The target is an HPr family phosphocarrier protein from a Planctomycetota bacterium.

Target sequence: MSEAKATRRVTVANHTGLHIRPISLLAKLASQFRARIEVVKDRQRANAKSVLELLSLGGQPGEEFLLEAEGEDAEAAVEALARLFAQGFHEDEAQTAH

Starting nanobody, numbered sequentially along the chain: QVQLVESGGGLVQAGGSLRLACIASGRTSDIFSTAWFRQAPGKEREFVAAIFSEDGKTYYGESVKGRFTISRDNAKNTVYLQMNRLKPEDTAVYFCAALVLAADPSGTLGFYWFWGQGTQVTVSS

Co-folded model of the target and the binder:
């Protein structure tokens, strides 16, 4: 039985970058899925479910990463995480004017 | 706070069909995604299908692709799972679950699953 694989390019869309709050939210979302998920930048890889690994990876606004997932729910996991990246980790929603 | 009520489970012969429904109530606007999971006795809970609230995009576990269809009726706050060509290995308790973006009491955002009670599906050979 082969497991599903999925990949997706994502961009850090919030203006403050991948600091502890976005990283914590990312890890919480990734942990809802059974798939193994990594965030990849250059030669660095971080387990998307690990706050510590994600902190070591970091990320500035506009920076691109590759999401790689493998498992029964890999496609759904990648889609969920990509939406979180595209939505700017919901940090900028509290700052939205009327 | 989201509440989910499942229905539509039962006994069916192999090759048959069932349609499960999951009715959501409460703060349904906070739902990020709705999913179906299943758990057979002695096994870990397995992902079956998901639908995203924003645009209705759907995803399926490999074991059910082409046989099961997840859909929604936003007017009724209901998500459906149409299960076709059922097999004995589809026998399980099926859970509806809503993935909600919410703040905990301290104000910290997180993602939380809210679960229905489950409905039994039994497929006889």
């Amino acid at each position: 039985m082969s497991e599903a694989k999925a990949t997706r390019r994502v961009t850090v869309a919030n203006h403050t970058g991948l600091h502890i709050r976005p990283i914590s939210l990312l890890a919480k979302l990734a942990s809802q899925f059974r798939a193994r998920i990594e965030v990849v930048k250059d030669r660095q890889r971080a387990n998307a479910k690990s706050v510590l690994e994600l902190l070591s990876l970091g990320g500035q606004p506009g920076e691109e990463f590759l999401l790689e997932a493998e498992g029964e729910d890999a496609e759904a996991a990648v889609e969920a995480l990509a939406r979180l990246f595209a939505q700017g980790f919901h940090e900028d929603e509290a700052q939205t004017a009327h | 706070q989201v509440q989910l009520v499942e229905s539509g489970g039962g006994l069916v012969q192999a090759g048959g069909s069932l349609r499960l429904a999951c009715i959501a109530s409460g703060r349904t606007s906070d739902i990020f995604s709705t999913a179906w999971f299943r758990q057979a006795p002695g096994k870990e809970r397995e992902f079956v299908a998901a639908i995203f609230s924003e645009d209705g995009k759907t995803y399926y576990g490999e074991s059910v692709k082409g046989r099961f269809t997840i859909s929604r009726d936003n007017a009724k706050n209901t998500v459906y799972l149409q299960m076709n060509r059922l097999k004995p290995e589809d026998t399980a308790v099926y859970f509806c679950a809503a993935l909600v973006l919410a703040a905990d009491p301290s104000g910290t955002l997180g993602f939380y699953w809210f679960w229905g009670q489950g409905t039994q599906v039994t497929v006889s050979s």

Every structure and binding outcome here is a prediction from computer modeling, not a measurement.

Problem: If the binder's Asp55→Trp were adopted, would it be worth keeping for predicted binding?

Solution: No, predicted binding declines. Asp55, in CDR2, forms a salt bridge with Arg83 on a target helix. Tryptophan replaces that charge with a bulky ring, and no reliable bound structure emerges. The lost charge pairing probably contributes.

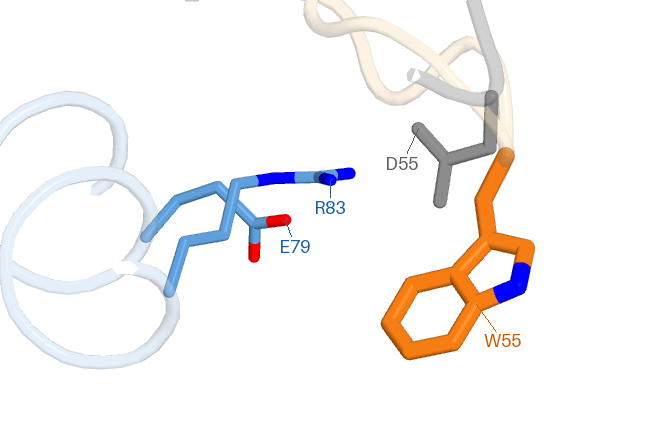
Asp55→Trp near target Glu79 and Arg83, with the old side chain gray, the new one orange and target residues blue. Only one of the repeated predictions is pictured each time, with dashes for its possible hydrogen bonds; the description keeps to bonds found in a majority of the models.

Problem: Would the binder be expected to bind better or worse after Lys57→Ser?

Solution: Better. This CDR2 lysine pairs with target Glu79 but also lies near the like-charged target Arg8. Serine gives up the salt bridge and hydrogen-bonds to target Arg83, and relief from repulsion may help too. Ser57 joins the best design so far.

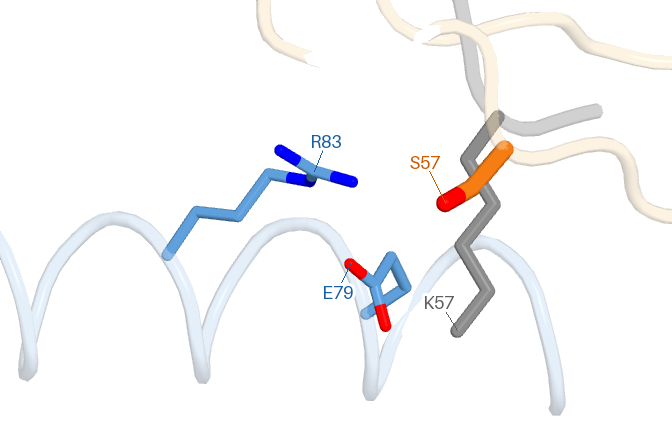
Lys57→Ser with target Glu79 and Arg83.

Problem: Would dropping Leu101→Arg mean missing a better predicted binder?

Solution: No, drop it; modeled binding weakens. Leu101, in CDR3, rests against His90 in a target loop. Arginine keeps that contact and adds a hydrogen bond to it, plus a salt bridge to target Glu93. Elsewhere, though, binder Phe111 loses target Leu84, and binder Arg45 nears the like-charged target Arg34. These costs may outweigh the new bonds.

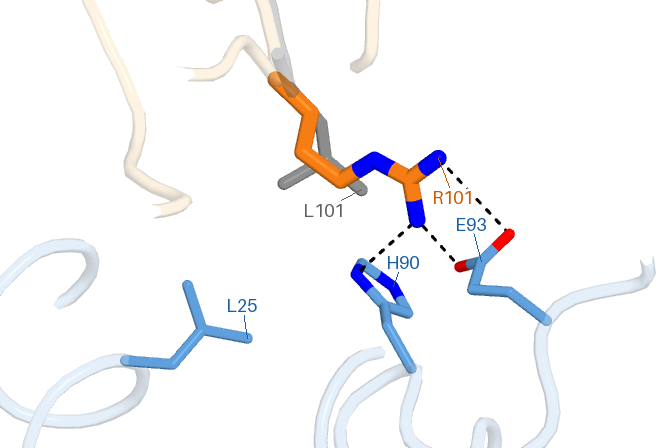
Leu101→Arg with target Leu25, His90 and Glu93.

Problem: Is Glu54→Asp worth adopting for predicted binding?

Solution: No, computed binding falls sharply. Glu54, in CDR2, makes another salt bridge to target Arg83. Aspartate has the same charge but holds no steady contact, and the binder sits differently on the target. Being one carbon shorter, it may simply lack the reach.

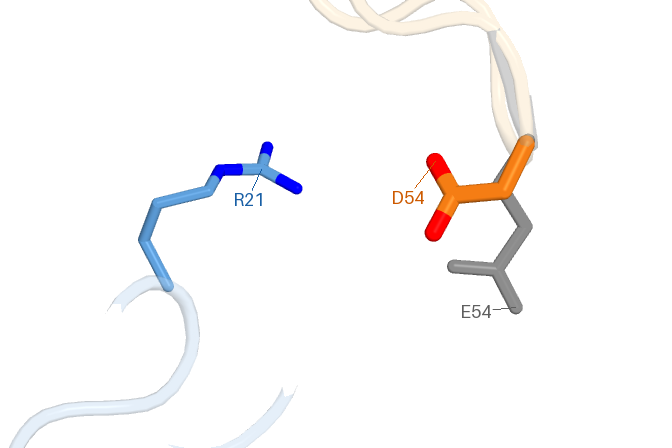
Glu54→Asp near target Arg21, with the old binder overlaid on the new pose.

Problem: Does the modeled binder hold on better or worse after Phe111→Arg?

Solution: Far worse. Phe111, in CDR3, lies against a hydrophobic patch that includes target Leu25 and Leu29. With arginine, the complex cannot be modeled with confidence, plausibly because a charged group is a poor partner for leucines.

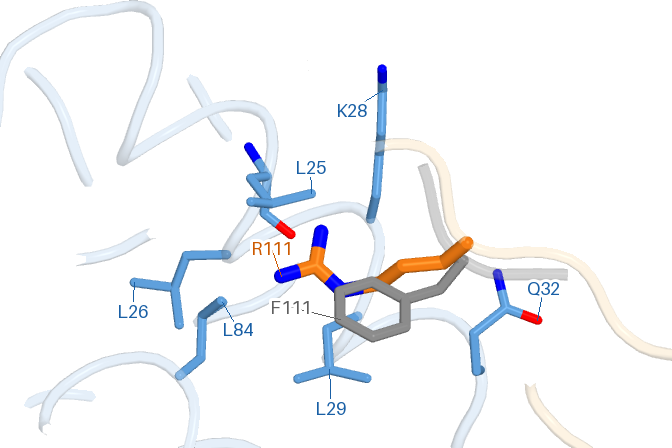
Phe111→Arg, overlaid on the earlier pose, with target Leu25, Leu26, Lys28, Leu29, Gln32 and Leu84.

Problem: If we set Leu101→Val aside, do we miss a better predicted binder?

Solution: No, it is predicted to bind less well. Leucine reaches target His90, whereas valine makes no lasting contact with the target. It is still hydrophobic, but apparently too short to span the gap.

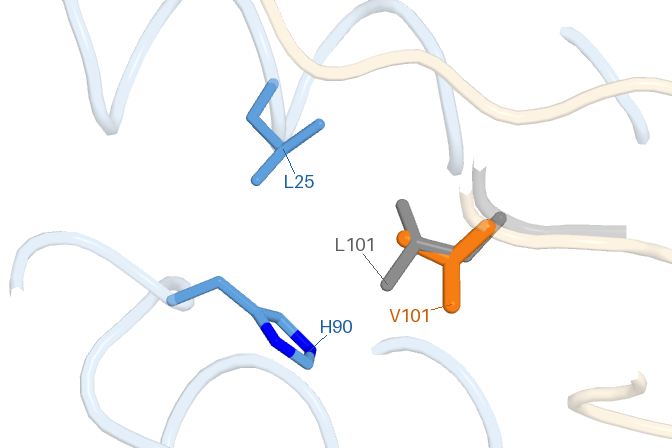
Leu101→Val with target Leu25 and His90.

Problem: Would Trp113→His earn its place on predicted binding?

Solution: No, the prediction is much poorer. Trp113, in CDR3, leans on target Gln32 and hydrogen-bonds to both its side chain and its backbone. Histidine leaves the binder without a dependable placement. Its smaller ring can donate a hydrogen bond, but probably cannot match tryptophan's position and surface.

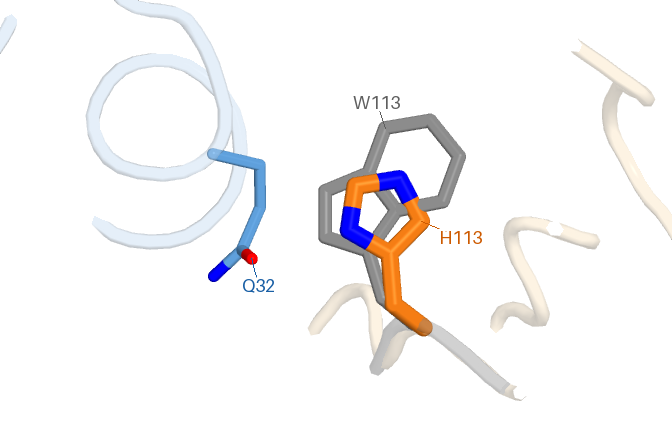
Trp113→His, overlaid on the earlier pose, with target Gln32.

Problem: Should we expect stronger or weaker binding after Thr108→Ile?

Solution: Neither, it should be similar. Both side chains only graze target Lys28, so swapping a hydroxyl for more hydrocarbon at this CDR3 position seems to matter little. Thr108 stays.

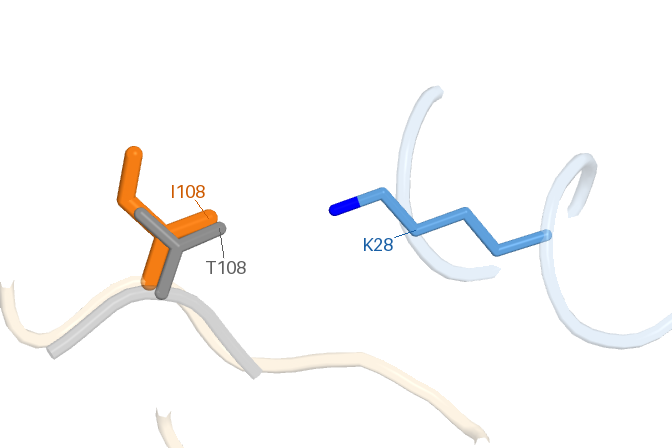
Thr108→Ile with target Lys28.

Problem: Would leaving out Glu54→Trp cost us a better predicted binder?

Solution: No, modeled binding is far weaker. Tryptophan lies against target Glu79 and Arg83, and binder Phe32 gains target Leu29, but the salt bridge from position 54 is gone. Binder Phe52 and Ser57 also lose Arg83, and binder Lys65 loses its salt bridge to target Glu75. Together with the aspartate step, this suggests that position 54 needs both charge and reach.

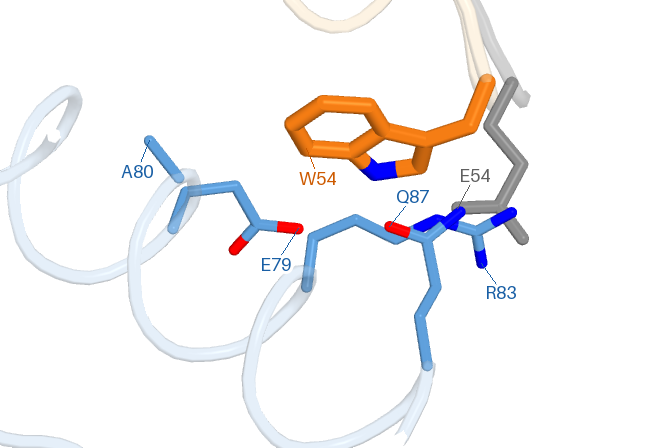
Glu54→Trp with target Glu79, Ala80, Arg83 and Gln87.

Problem: If Leu109→Lys were adopted, would predicted binding justify keeping it?

Solution: No, it declines. Leu109, in CDR3, touches target Leu25 and makes a backbone hydrogen bond with target Lys28. Lysine trades these for packing against target His90, a hydrogen bond to that residue's backbone and a salt bridge with target Glu93. The original hold on the helix seems to be worth more.

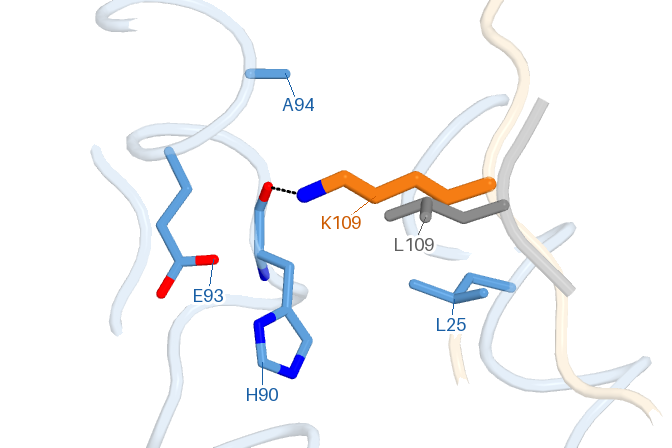
Leu109→Lys with target Leu25, His90, Glu93 and Ala94.

Problem: Is binding predicted to be better or worse after Leu101→His?

Solution: Much worse. Leucine's contact with target His90 gives way to a complex too uncertain to interpret. A polar ring may be a poor substitute for an aliphatic chain here, but there are no trustworthy contacts to confirm it.

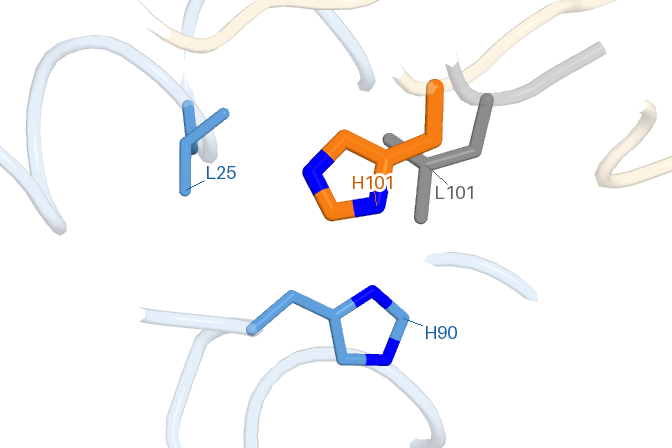
Leu101→His with target Leu25 and His90.

Problem: Suppose we discard Leu99→Phe. Are we missing a better predicted binder?

Solution: No, computed binding drops steeply. Leu99, in CDR3, sits against target Gln32, and with phenylalanine no convincing binding mode appears. Both residues are hydrophobic, so the larger, rigid ring may be the trouble.

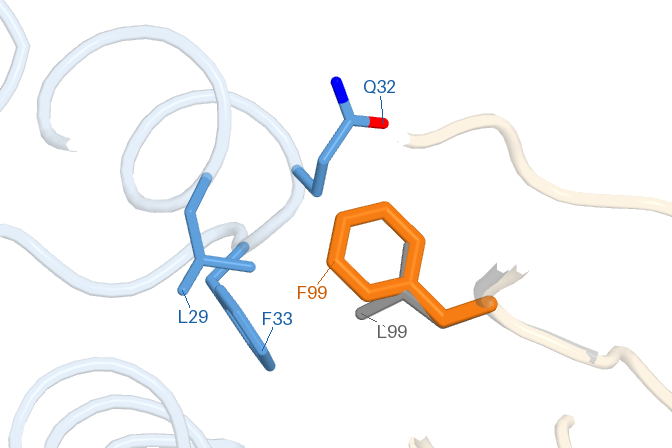
Leu99→Phe, overlaid on the earlier pose, with target Leu29, Gln32 and Phe33.

Problem: Is the binder's Ser33→Leu worth keeping for predicted binding?

Solution: Yes, modeled binding improves. This CDR1 serine has no steady partner on the target. Leucine brushes target Phe33, and the neighboring binder Phe32 gains a contact with target Leu29. A little more hydrophobic contact is the likely benefit, and Leu33 joins Ser57 in the best design so far.

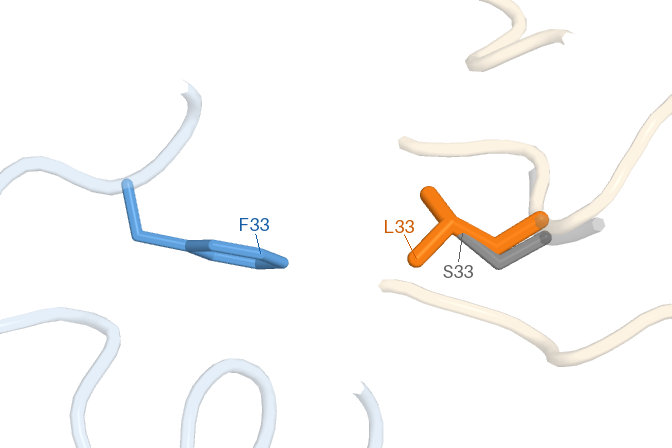
Binder Ser33→Leu with target Phe33.

Problem: Would the binder be expected to bind better or worse after Ala103→Pro?

Solution: Neither, it should be about the same. This CDR3 position makes no consistent contact with the target before or after, and the loop apparently tolerates proline's stiffer backbone. Ala103 stays.

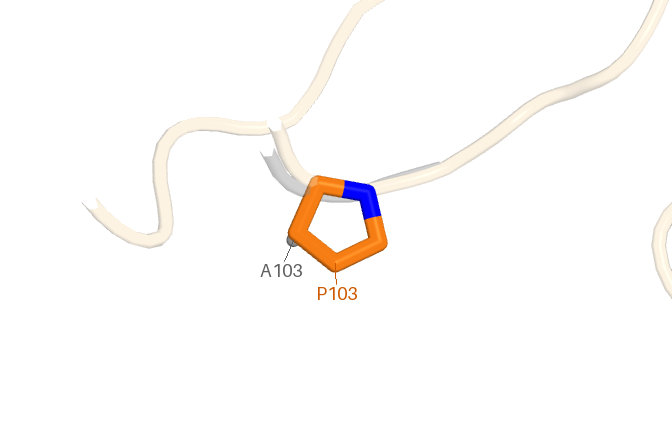
Ala103→Pro, with no target residue close enough to draw.

Problem: Would passing over Leu101→Ile mean missing a better predicted binder?

Solution: No, it is predicted to bind about the same, so Leu101 stays. Isoleucine meets target His90 just as leucine does. Given the results for valine, arginine and histidine, the position seems to prefer an aliphatic side chain of leucine's size.

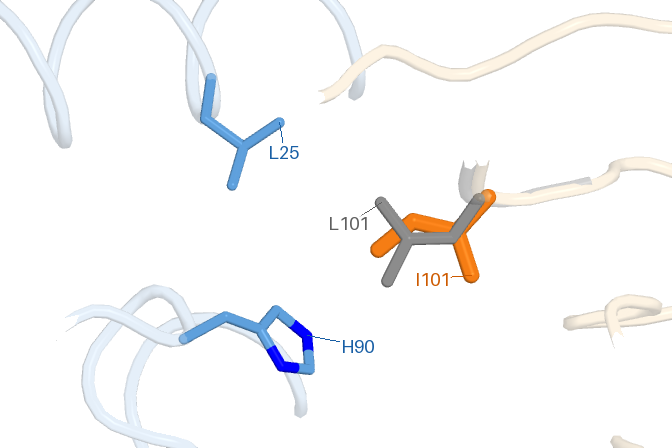
Leu101→Ile with target Leu25 and His90.

Problem: Does Asp55→Tyr deserve keeping on predicted binding?

Solution: No, it lowers the prediction. Tyrosine lies against target Arg83 in place of the salt bridge. Binder Phe52 gains target Ala76, and binder Glu54 gains a hydrogen bond to target Gln87, yet these do not compensate. Both aromatic replacements suggest that Arg83 prefers an acid here.

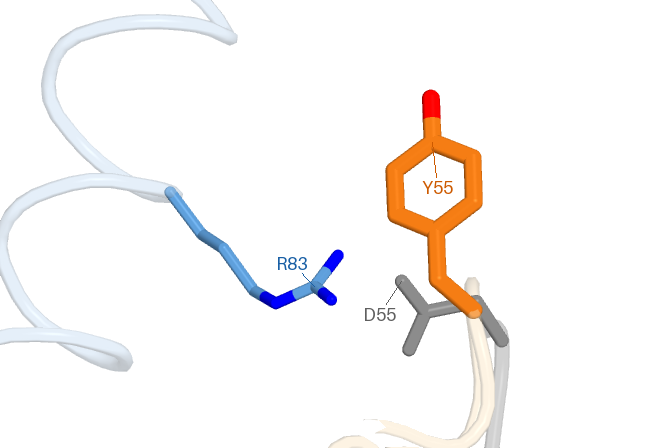
Asp55→Tyr with target Arg83.

Problem: Is modeled binding better or worse after the binder's Phe32→Tyr?

Solution: Neither, it barely changes. This CDR1 phenylalanine contacts target Leu29, Ala80 and Arg83. Tyrosine keeps only the Ala80 packing, while hydrogen-bonding to the backbone of target Ala80 and Leu84. Gains and losses appear to cancel, and the mutation is not kept.

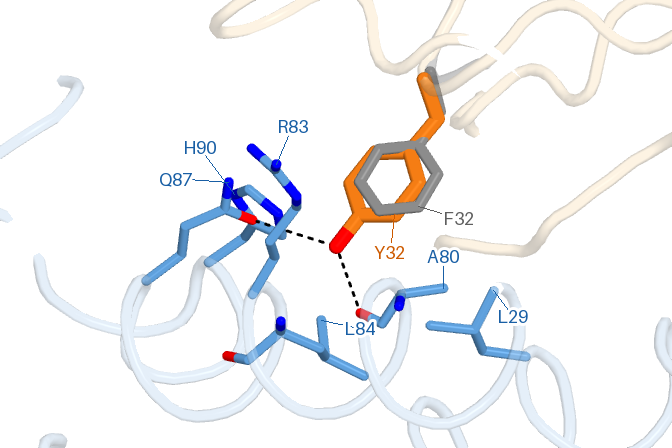
Binder Phe32→Tyr with target Leu29, Ala80, Arg83, Leu84, Gln87 and His90.

Problem: Would dropping the binder's Phe32→Leu mean missing a better predicted binder?

Solution: Yes, keep it; computed binding improves. Leucine only skims target Leu29 and Ala80, and binder Ser57 loses its hydrogen bond to target Arg83. However, binder Leu33 and Leu99 now pack against target Phe33, and binder Phe52 against target Ala76. The smaller side chain may let its neighbors settle closer than either aromatic ring allows.

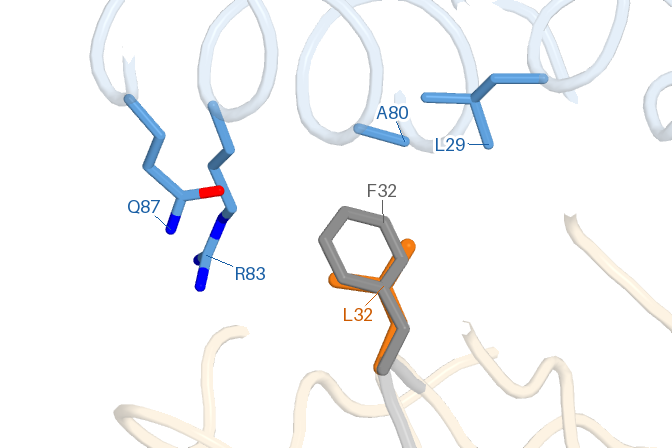
Binder Phe32→Leu with target Leu29, Ala80, Arg83 and Gln87.

The best design overall carries Lys57→Ser, Ser33→Leu and Phe32→Leu. Its interface is modeled with confidence, and it is predicted to bind far better than the starting nanobody.

Final sequence: QVQLVESGGGLVQAGGSLRLACIASGRTSDILLTAWFRQAPGKEREFVAAIFSEDGSTYYGESVKGRFTISRDNAKNTVYLQMNRLKPEDTAVYFCAALVLAADPSGTLGFYWFWGQGTQVTVSS

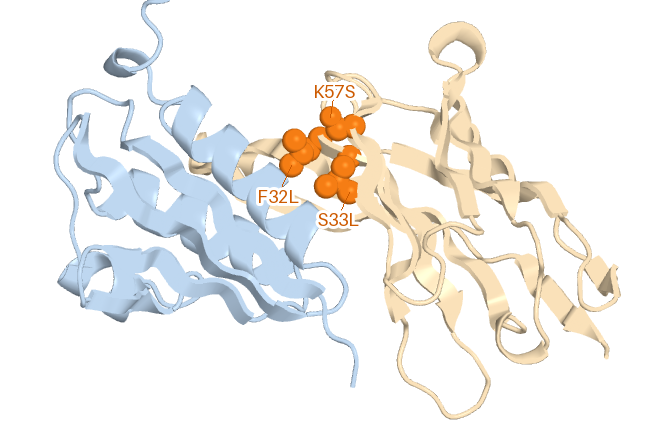
The final complex, with the target pale blue, the binder pale orange and the side chains that differ from the start as orange spheres.

What does this target want from a binder? Around target Arg83, the predictions favor two acids, a full-length glutamate at binder position 54 and aspartate at 55. Nearby, they prefer serine to lysine at 57. Binder Phe52 and Tyr59 cover the same helix, while framework Arg45 and Phe47 hold the target loops at Arg34 and Glu72, though no step tests these residues.

Against target Leu25, Leu29, Gln32, Phe33 and His90, the predictions favor well-fitted, largely hydrophobic side chains: Phe111, Trp113, leucines at 32, 33, 99 and 109, and leucine or isoleucine at 101. Binder positions 103 and 108 tolerate the mutations tried but gain nothing.

The predictions argue against trading the acids for aromatic rings, shortening Glu54 or Leu101, enlarging Leu99, and putting histidine at 101 or 113. They also disfavor positive charges at 101, 109 and 111, even where one gains a salt bridge to target Glu93.